Target, the DUF721 domain-containing protein from Edaphobacter: MERMRDVVRMGLREGLKSFSPLDKIVMAWLAACGPILAGRGAVVGYDEGVVSVEVSEKAWLDEMRNMSSHLEMELGRIAGIKVTKLHFIVKR

Starting minibinder: MPSEGEMSFDILEWLFREILRVRSRRERRRLRRIFRRIVRRVGEQAGPEERHEVRRLRRVIRRARQ

Computed backbone of the complex, before any changes:
Amino acid sequence: MERMRDVVRMGLREGLKSFSPLDKIVMAWLAACGPILAGRGAVVGYDEGVVSVEVSEKAWLDEMRNMSSHLEMELGRIAGIKVTKLHFIVKR
Amino acid sequence: MPSEGEMSFDILEWLFREILRVRSRRERRRLRRIFRRIVRRVGEQAGPEERHEVRRLRRVIRRARQ
């Protein structure tokens, strides 16, 4: 297990601890997606484990769906809150 | 694309730069405050082998204050 990654992951979780669920998920989204995907979607809501993500272009929807299980796991791990489903909304 | 293990601090640097691009001044200040706490916690958990990377990250943050 890579210790450097554990230090960063734990620091993210502890640093987010006192903030609202939405703030936690917004920050976790940026960290989980990295530079390529983070700009293609924006967290617009969180409710009872469901994270709503507005996708900027329909072309990115399939890519994000393919990664959704991974993103759900990483968002929950980073934010320290329940994440059970990503709900994708195409921007209009 | 950075490697998953060795580029953990590069991801934090990238995250900081994305926060600086947030359009809302209010939201940007909020996210920067959260990020500062994250960096503090990372520094508290870092051992001697990680200390160089923590200093590098803090330097990037300090230079962006302008």

All structures and changes in binding described here were computed, and none was checked by experiment.

## Design 1: L12N and R37F

According to the prediction, L12N with R37F made the binder worse at holding the target. Binder Leu12 had rested against target Val8, while binder Arg37 had lain against target Gly15 and hydrogen-bonded to Ser18. The variant could not be placed reliably. Asparagine is a polar partner for valine and phenylalanine lacks arginine's hydrogen-bonding groups, so either mutation could have contributed. The starting design remained the running best.

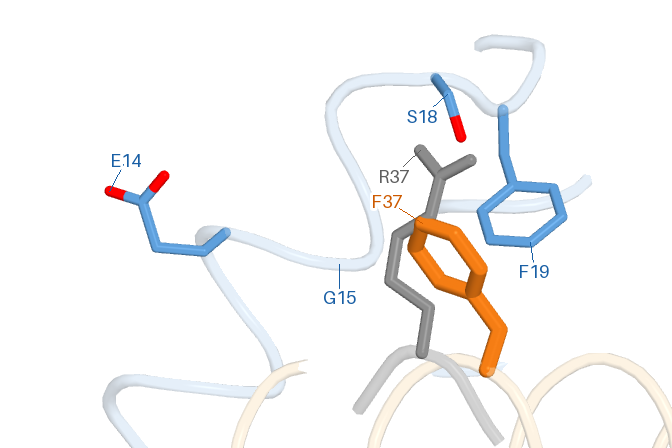
R37F near target Glu14, Gly15, Ser18 and Phe19, with the old side chain gray, the new one orange and target residues blue. The close-ups each come from a single predicted structure, whose polar contacts are dashed; some don't hold up in repeat predictions, and the text doesn't count them.

## Design 2: I34L and R37K

Per the model, I34L with R37K probably did not alter affinity for the target. Binder Ile34, in helix 2, had contacted target Phe19, Asp23 and Met27. The mutations preserved hydrophobic bulk and positive charge, respectively, which may explain the tolerance, though the new contacts were uncertain. Neither was kept.

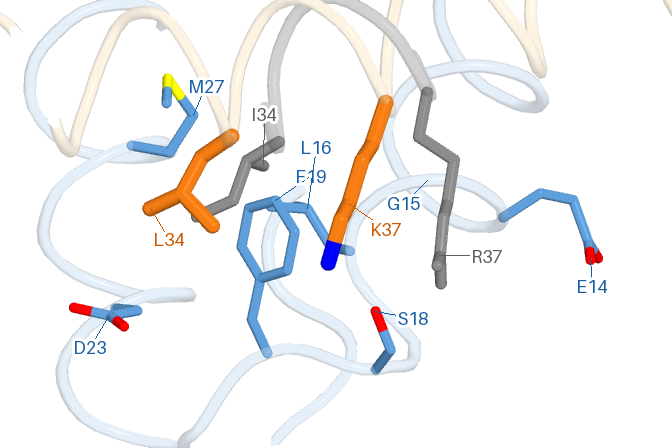
I34L and R37K near target Gly15, Ser18, Phe19, Asp23 and Met27.

## Design 3: F9L and L15K

When F9L and L15K were introduced into the running best, predicted binding declined. In binder helix 1, Phe9 had covered target Met4 and Val8, and Leu15 had met target Met27 and Leu30. No dependable arrangement emerged, but a smaller side chain on one hydrophobic patch and a charge on the other were both plausible costs. Both mutations were dropped.

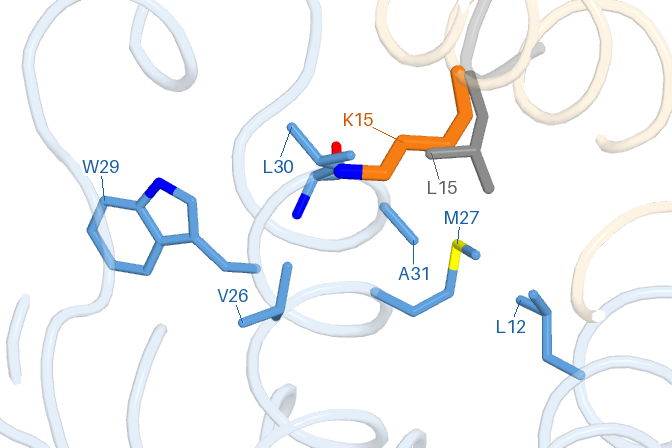
L15K, overlaid on the earlier pose, near target Met27, Leu30 and Ala31.

## Design 4: E4H and H52P

Following E4H and H52P, the target was expected to be bound about as well as by the running best. Binder Glu4, in a loop, had only grazed target Arg5, and histidine found no lasting partner. Binder position 52, in helix 3, had none before or after, consistent with the neutral result. The running best stayed unchanged.

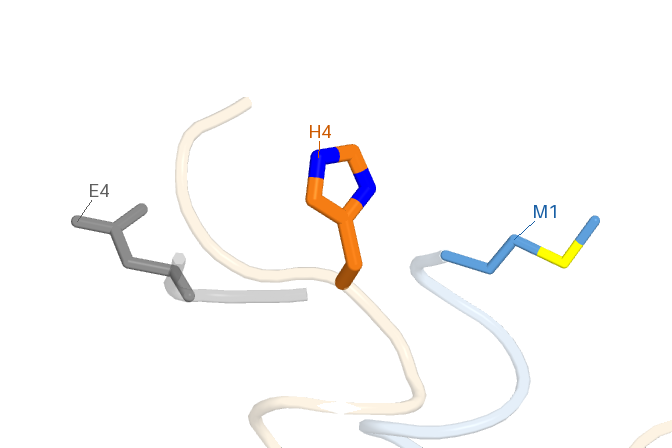
E4H near target Met1, with the old binder overlaid on the new pose.

## Design 5: E4H and R65A

E4H with R65A was flagged as probably indistinguishable from the running best in predicted binding. Neither new side chain engaged the target steadily, nor had binder Arg65. Binder Met7 gained contacts with target Arg5 and Arg9 without evident benefit, and the mutations were not retained.

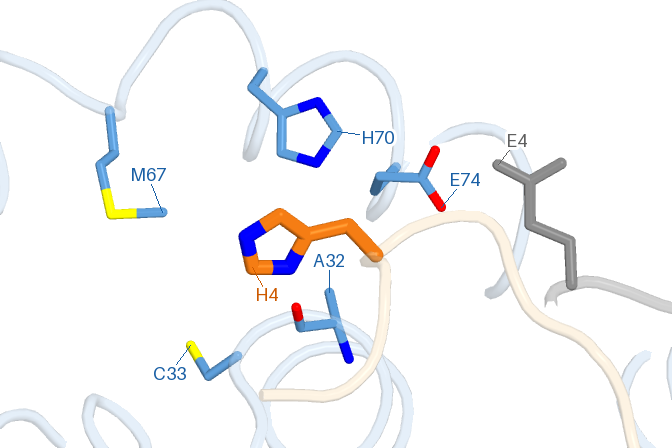
E4H with target Ala32, Cys33, Met67, His70 and Glu74, the old binder overlaid on the new pose.

## Design 6: R41K

The R41K form of the binder was predicted to grip the target more tightly. Binder Arg41, in helix 2, had lain against target Gly11 and Glu14. Lysine kept both contacts and added target Gly15, while binder Met7 picked up target Arg5. Glycines leave a helix's backbone exposed, and the slimmer lysine may have fitted that surface better while keeping a positive charge near the glutamate. R41K was carried forward.

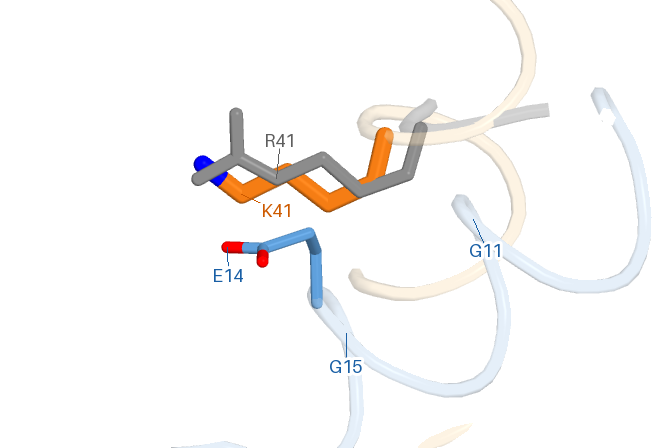
R41K beside target Gly11, Glu14 and Gly15.

## Design 7: L57I

According to the prediction, L57I left the binder no better or worse at holding the target. Neither leucine nor isoleucine at this site in binder helix 3 made a persistent target contact, so the exchange presumably mattered little to the interface. It was not kept.

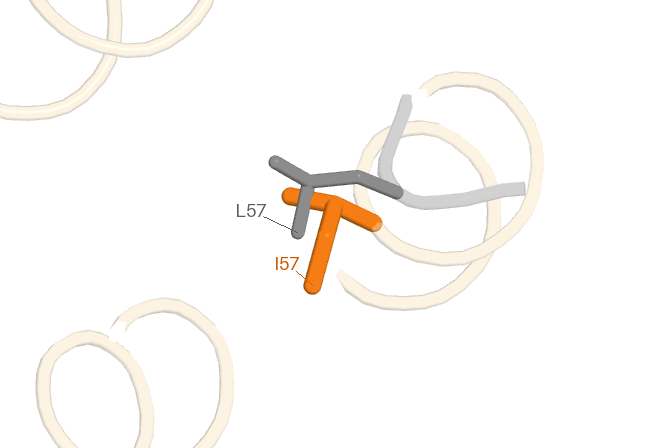
L57I, with no target residue close enough to be drawn.

## Design 8: L12V and I38V

Per the model, L12V with I38V probably lowered affinity. In the running best, binder Leu12 touched target Val8 and Leu12, and binder Ile38 sat among target Leu12, Gly15, Leu16 and Met27. The shorter valines may have fallen short of this hydrophobic surface, although the variant's placement was too uncertain to tell. Both were discarded.

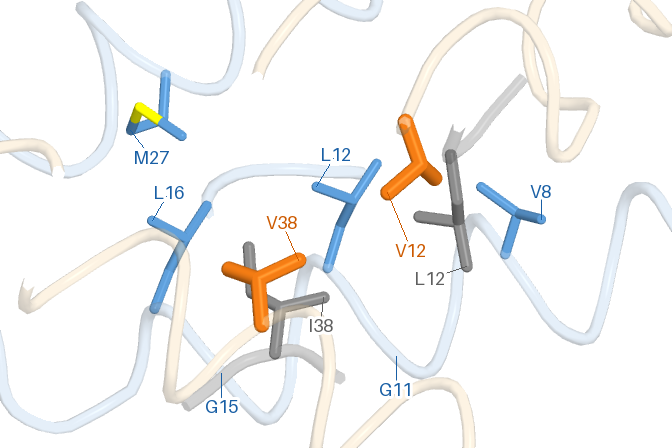
L12V and I38V near target Val8, Leu12, Gly15, Leu16 and Met27.

## Design 9: G5Q and R30Y

When G5Q and R30Y were introduced, computed binding declined sharply. Binder Gly5, in a loop, had brushed target Arg5, and binder Arg30, in helix 2, had formed a salt bridge with target Asp23. Tyrosine cannot supply that charge, and glutamine allows fewer backbone shapes than glycine. Either could have mattered, but the new complex was not reliably defined. Neither mutation was kept.

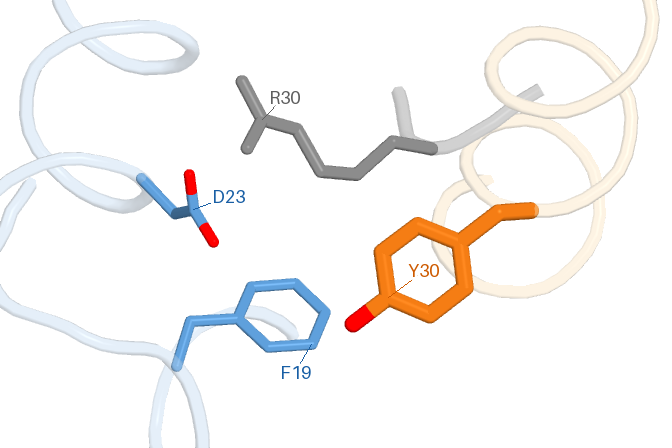
R30Y beside target Phe19 and Asp23.

## Design 10: E6A and E18T

Following E6A and E18T, the target was expected to be bound better than by the running best. Binder loop position 6 had no stable contact in either form. In binder helix 1, Glu18 had skimmed target Pro35, whereas Thr18 lightly touched target Leu30. Binder Glu53 also gained a contact with target Met4. Removing a charge beside a hydrophobic patch may have helped, though this design did not separate the mutations. Both joined R41K in the running best.

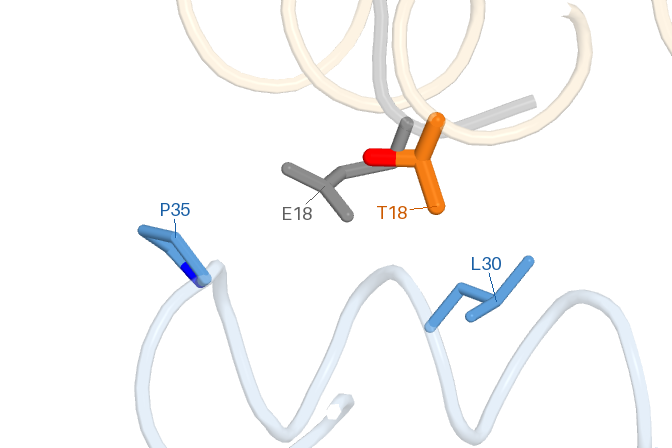
E18T near target Leu30 and Pro35.

## Design 11: L12H and R30K

L12H with R30K was flagged by the prediction as probably far looser than the running best. Binder Leu12 had lain on target Val8 and Leu12, and binder Arg30 had paired with target Asp23. The new contacts could not be established. Histidine may have been too polar for its patch, and lysine, though still positive, lacks arginine's broad hydrogen-bonding group. Both were dropped.

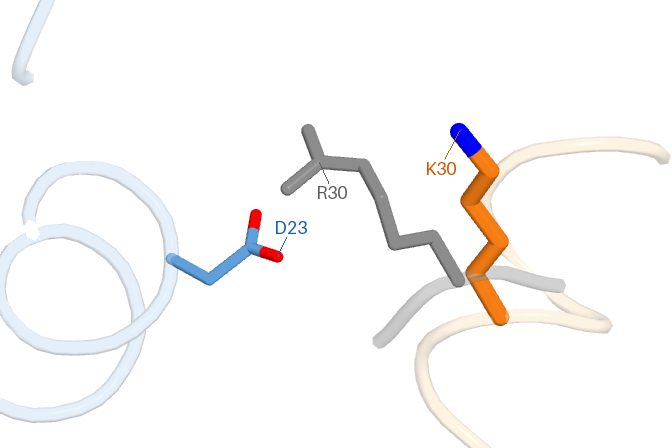
R30K, overlaid on the earlier pose, near target Asp23.

## Design 12: S3R and I38V

The S3R and I38V form of the binder was modelled as gripping the target less tightly. Binder loop position 3 had no steady partner either way. Binder Val38 still reached target Leu12 and Gly15 but lost isoleucine's contacts with Leu16 and Met27. As in design 8, this suggested that isoleucine's extra carbon was useful, although I38V was never tested alone. The pair was set aside.

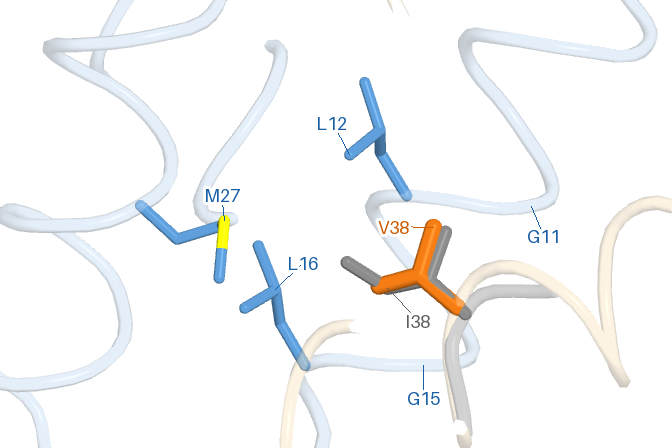
I38V among target Gly11, Leu12, Gly15, Leu16 and Met27.

## Design 13: I11Y and L15A

According to the prediction, I11Y with L15A made the binder much worse at holding the target. Binder Ile11 had only just reached target Ala31, while binder Leu15 had nestled against target Met27, Leu30 and Ala31. The variant gave no trustworthy complex. Alanine may have left a hydrophobic gap, or tyrosine may have crowded the surface. Neither was retained.

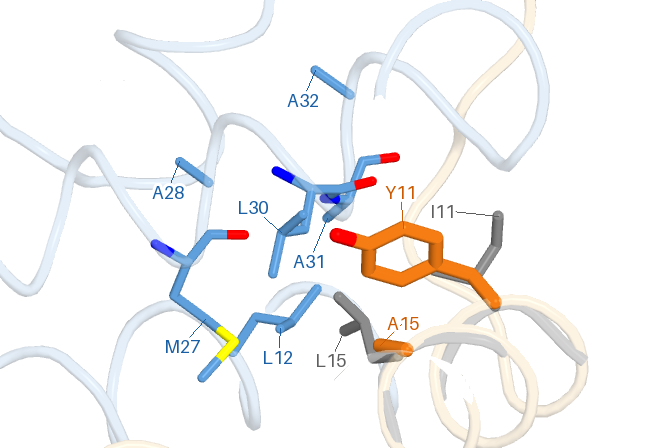
I11Y and L15A, overlaid on the earlier pose, near target Met27, Leu30 and Ala31.

## Design 14: E27A and E50D

Per the model, E27A with E50D probably reduced affinity. Binder Glu27 had grazed target Val26, and binder Glu50, in helix 3, had leaned on target Met4 and Val7. Neither replacement held a contact, perhaps because both were shorter. The binder also shifted: its Ile11, Thr18 and Ile19 gained contacts, but its Met7 and Phe9 left target Val8. The running best stood.

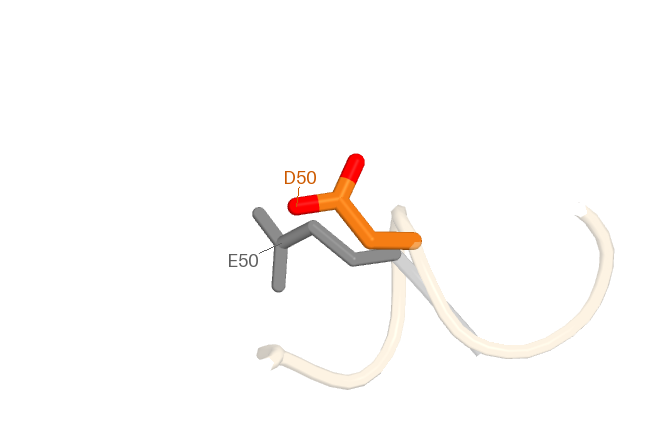
E50D, with the old binder overlaid on the new pose and no target residue close enough to be drawn.

## Design 15: R37H and E49R

When R37H and E49R were introduced, predicted binding held steady. Binder His37 met target Gly15 and Phe19 as arginine had. Binder Glu49 had lightly touched target Arg3 and Met4, and its replacement put a positive charge near that arginine. Any repulsion was apparently small or offset. Neither mutation was carried forward.

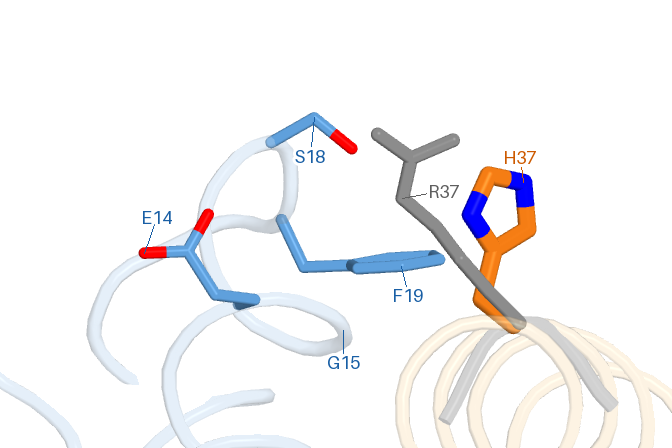
R37H near target Glu14, Gly15, Ser18 and Phe19.

## Design 16: V42I

Following V42I, the target was expected to be bound less well than by the running best. Binder Val42, in helix 2, had sat against target Gly11. Isoleucine also reached target Val8, but binder Leu12 lost target Leu12, and binder Arg37 lost target Phe19. Extra bulk where the helices approached closely may have disturbed the fit elsewhere. Valine stayed.

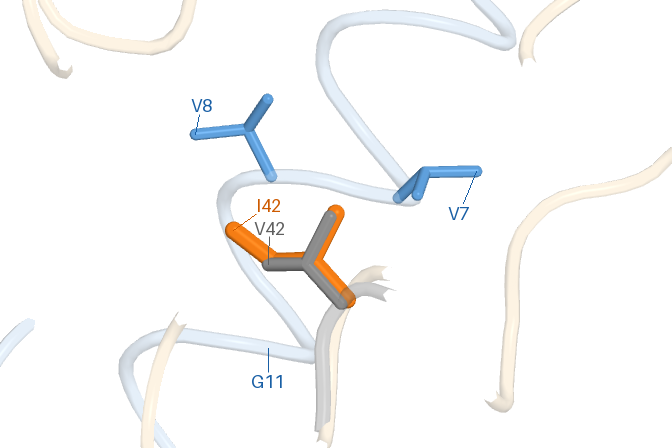
V42I beside target Val7, Val8 and Gly11.

## Design 17: E27K and H52P

E27K with H52P was flagged by the prediction as probably far tighter than the running best. Where Glu27 in binder helix 2 had skimmed target Val26, Lys27 formed a salt bridge with target Asp23. Binder position 52 still had no steady contact.

The binder settled differently, with its Arg30 hydrogen-bonding to target Ser18 and resting on Phe19, and its Met7 meeting target Met4. Some contacts were lost, including that of binder Phe9 with target Val8. The charge reversal was the likelier cause, since H52P had been part of a neutral pair in design 4, but neither mutation was tested alone. Both were carried forward.

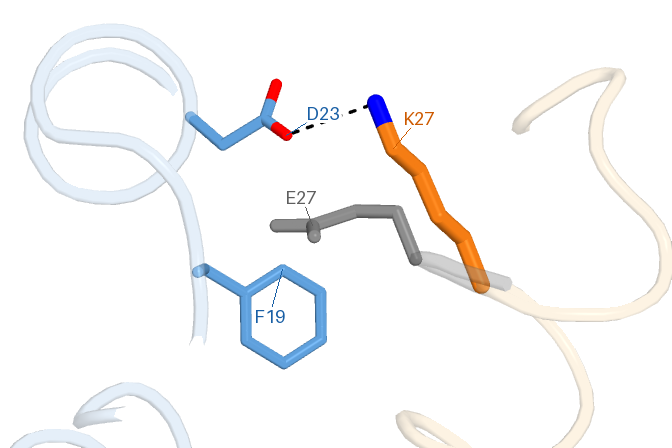
E27K near target Phe19 and Asp23, with the old binder overlaid on the new pose.

## Design 18: T18E

The T18E form of the binder was predicted to grip the target far less tightly. Binder Thr18 had by now settled against target Leu30, whereas glutamate only brushed Leu30 and Ala38. The binder moved, and despite some new contacts, its Lys27 lost the salt bridge to target Asp23 and its Arg30 lost the hydrogen bond to target Ser18. This single reversal isolated position 18, where a long, charged side chain seemed a poor match for the nonpolar surface. Threonine stayed.

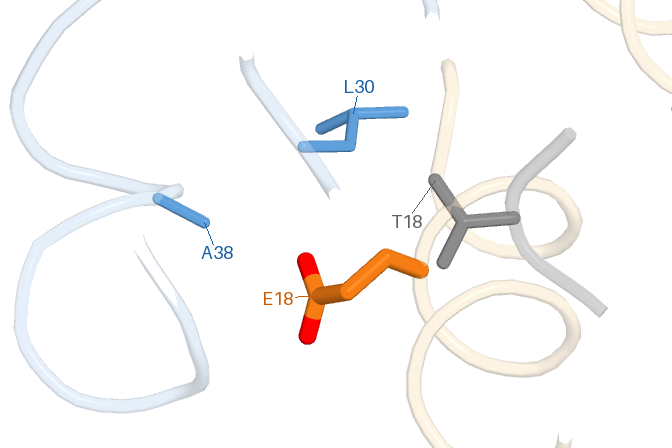
T18E near target Leu30 and Ala38.

## Design 19: G5F and T18A

According to the prediction, G5F with T18A made the binder much worse at holding the target. Binder Gly5 had made a backbone hydrogen bond to target Arg5, while phenylalanine lay against target Met1 and Met4 instead. Binder Ala18 scarcely reached target Leu30, and in the shifted complex binder Met7 and Phe9 both lost target Met4. Phenylalanine may have displaced them, and alanine may have been too small to replace threonine. Neither was kept.

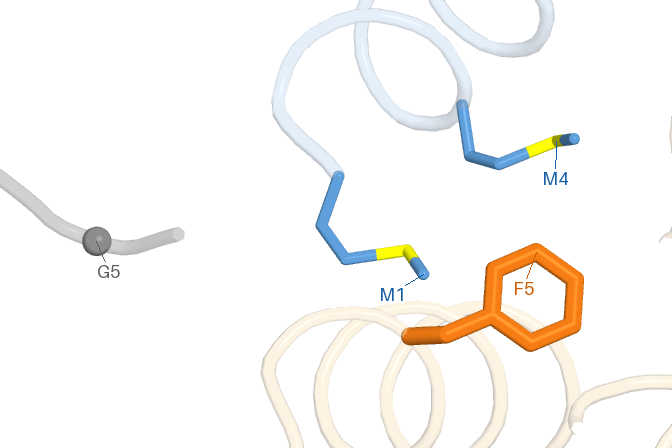
G5F near target Met1 and Met4, with the old binder overlaid on the new pose.

## The overall best

Design 17 was the overall best, carrying E6A, E18T, E27K, R41K and H52P. It was predicted to bind far better than the starting design, with a confidently modelled interface.

Final sequence: MPSEGAMSFDILEWLFRTILRVRSRRKRRRLRRIFRRIVRKVGEQAGPEERPEVRRLRRVIRRARQ

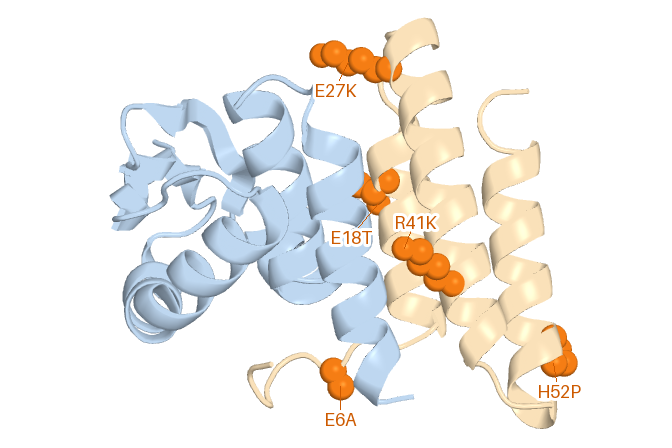
The final complex, with the target pale blue, the binder pale orange and the side chains that differ from the start as orange spheres.

## What the predictions favored

The predictions favored hydrophobic coverage by two binder helices. In helix 1, Phe9 and Leu12 met target Met4 and Val8, while binder Trp14, Leu15 and Ile19 covered the patch around target Met27, Leu30 and Pro35. Binder position 18 did best with compact, uncharged threonine against target Leu30. In helix 2, Leu31 and Ile34 met target Phe19, and binder Ile38 lay against target Val8, Gly11 and Leu12. Binder Trp14, Ile19 and Leu31 were never varied, so their roles rested on contacts alone.

Positive side chains were favored at binder positions 27 and 30, with lysine pairing with target Asp23 and arginine reaching target Ser18. Single mutations supported lysine over arginine at binder position 41 and valine over isoleucine at 42.

The clearest things to avoid in the binder were glutamate at 18 and added bulk at 42. Paired mutations also argued, less directly, against smaller or polar residues at 12 and 15, shortening Ile38 or Glu50, and replacing Gly5 or Arg30.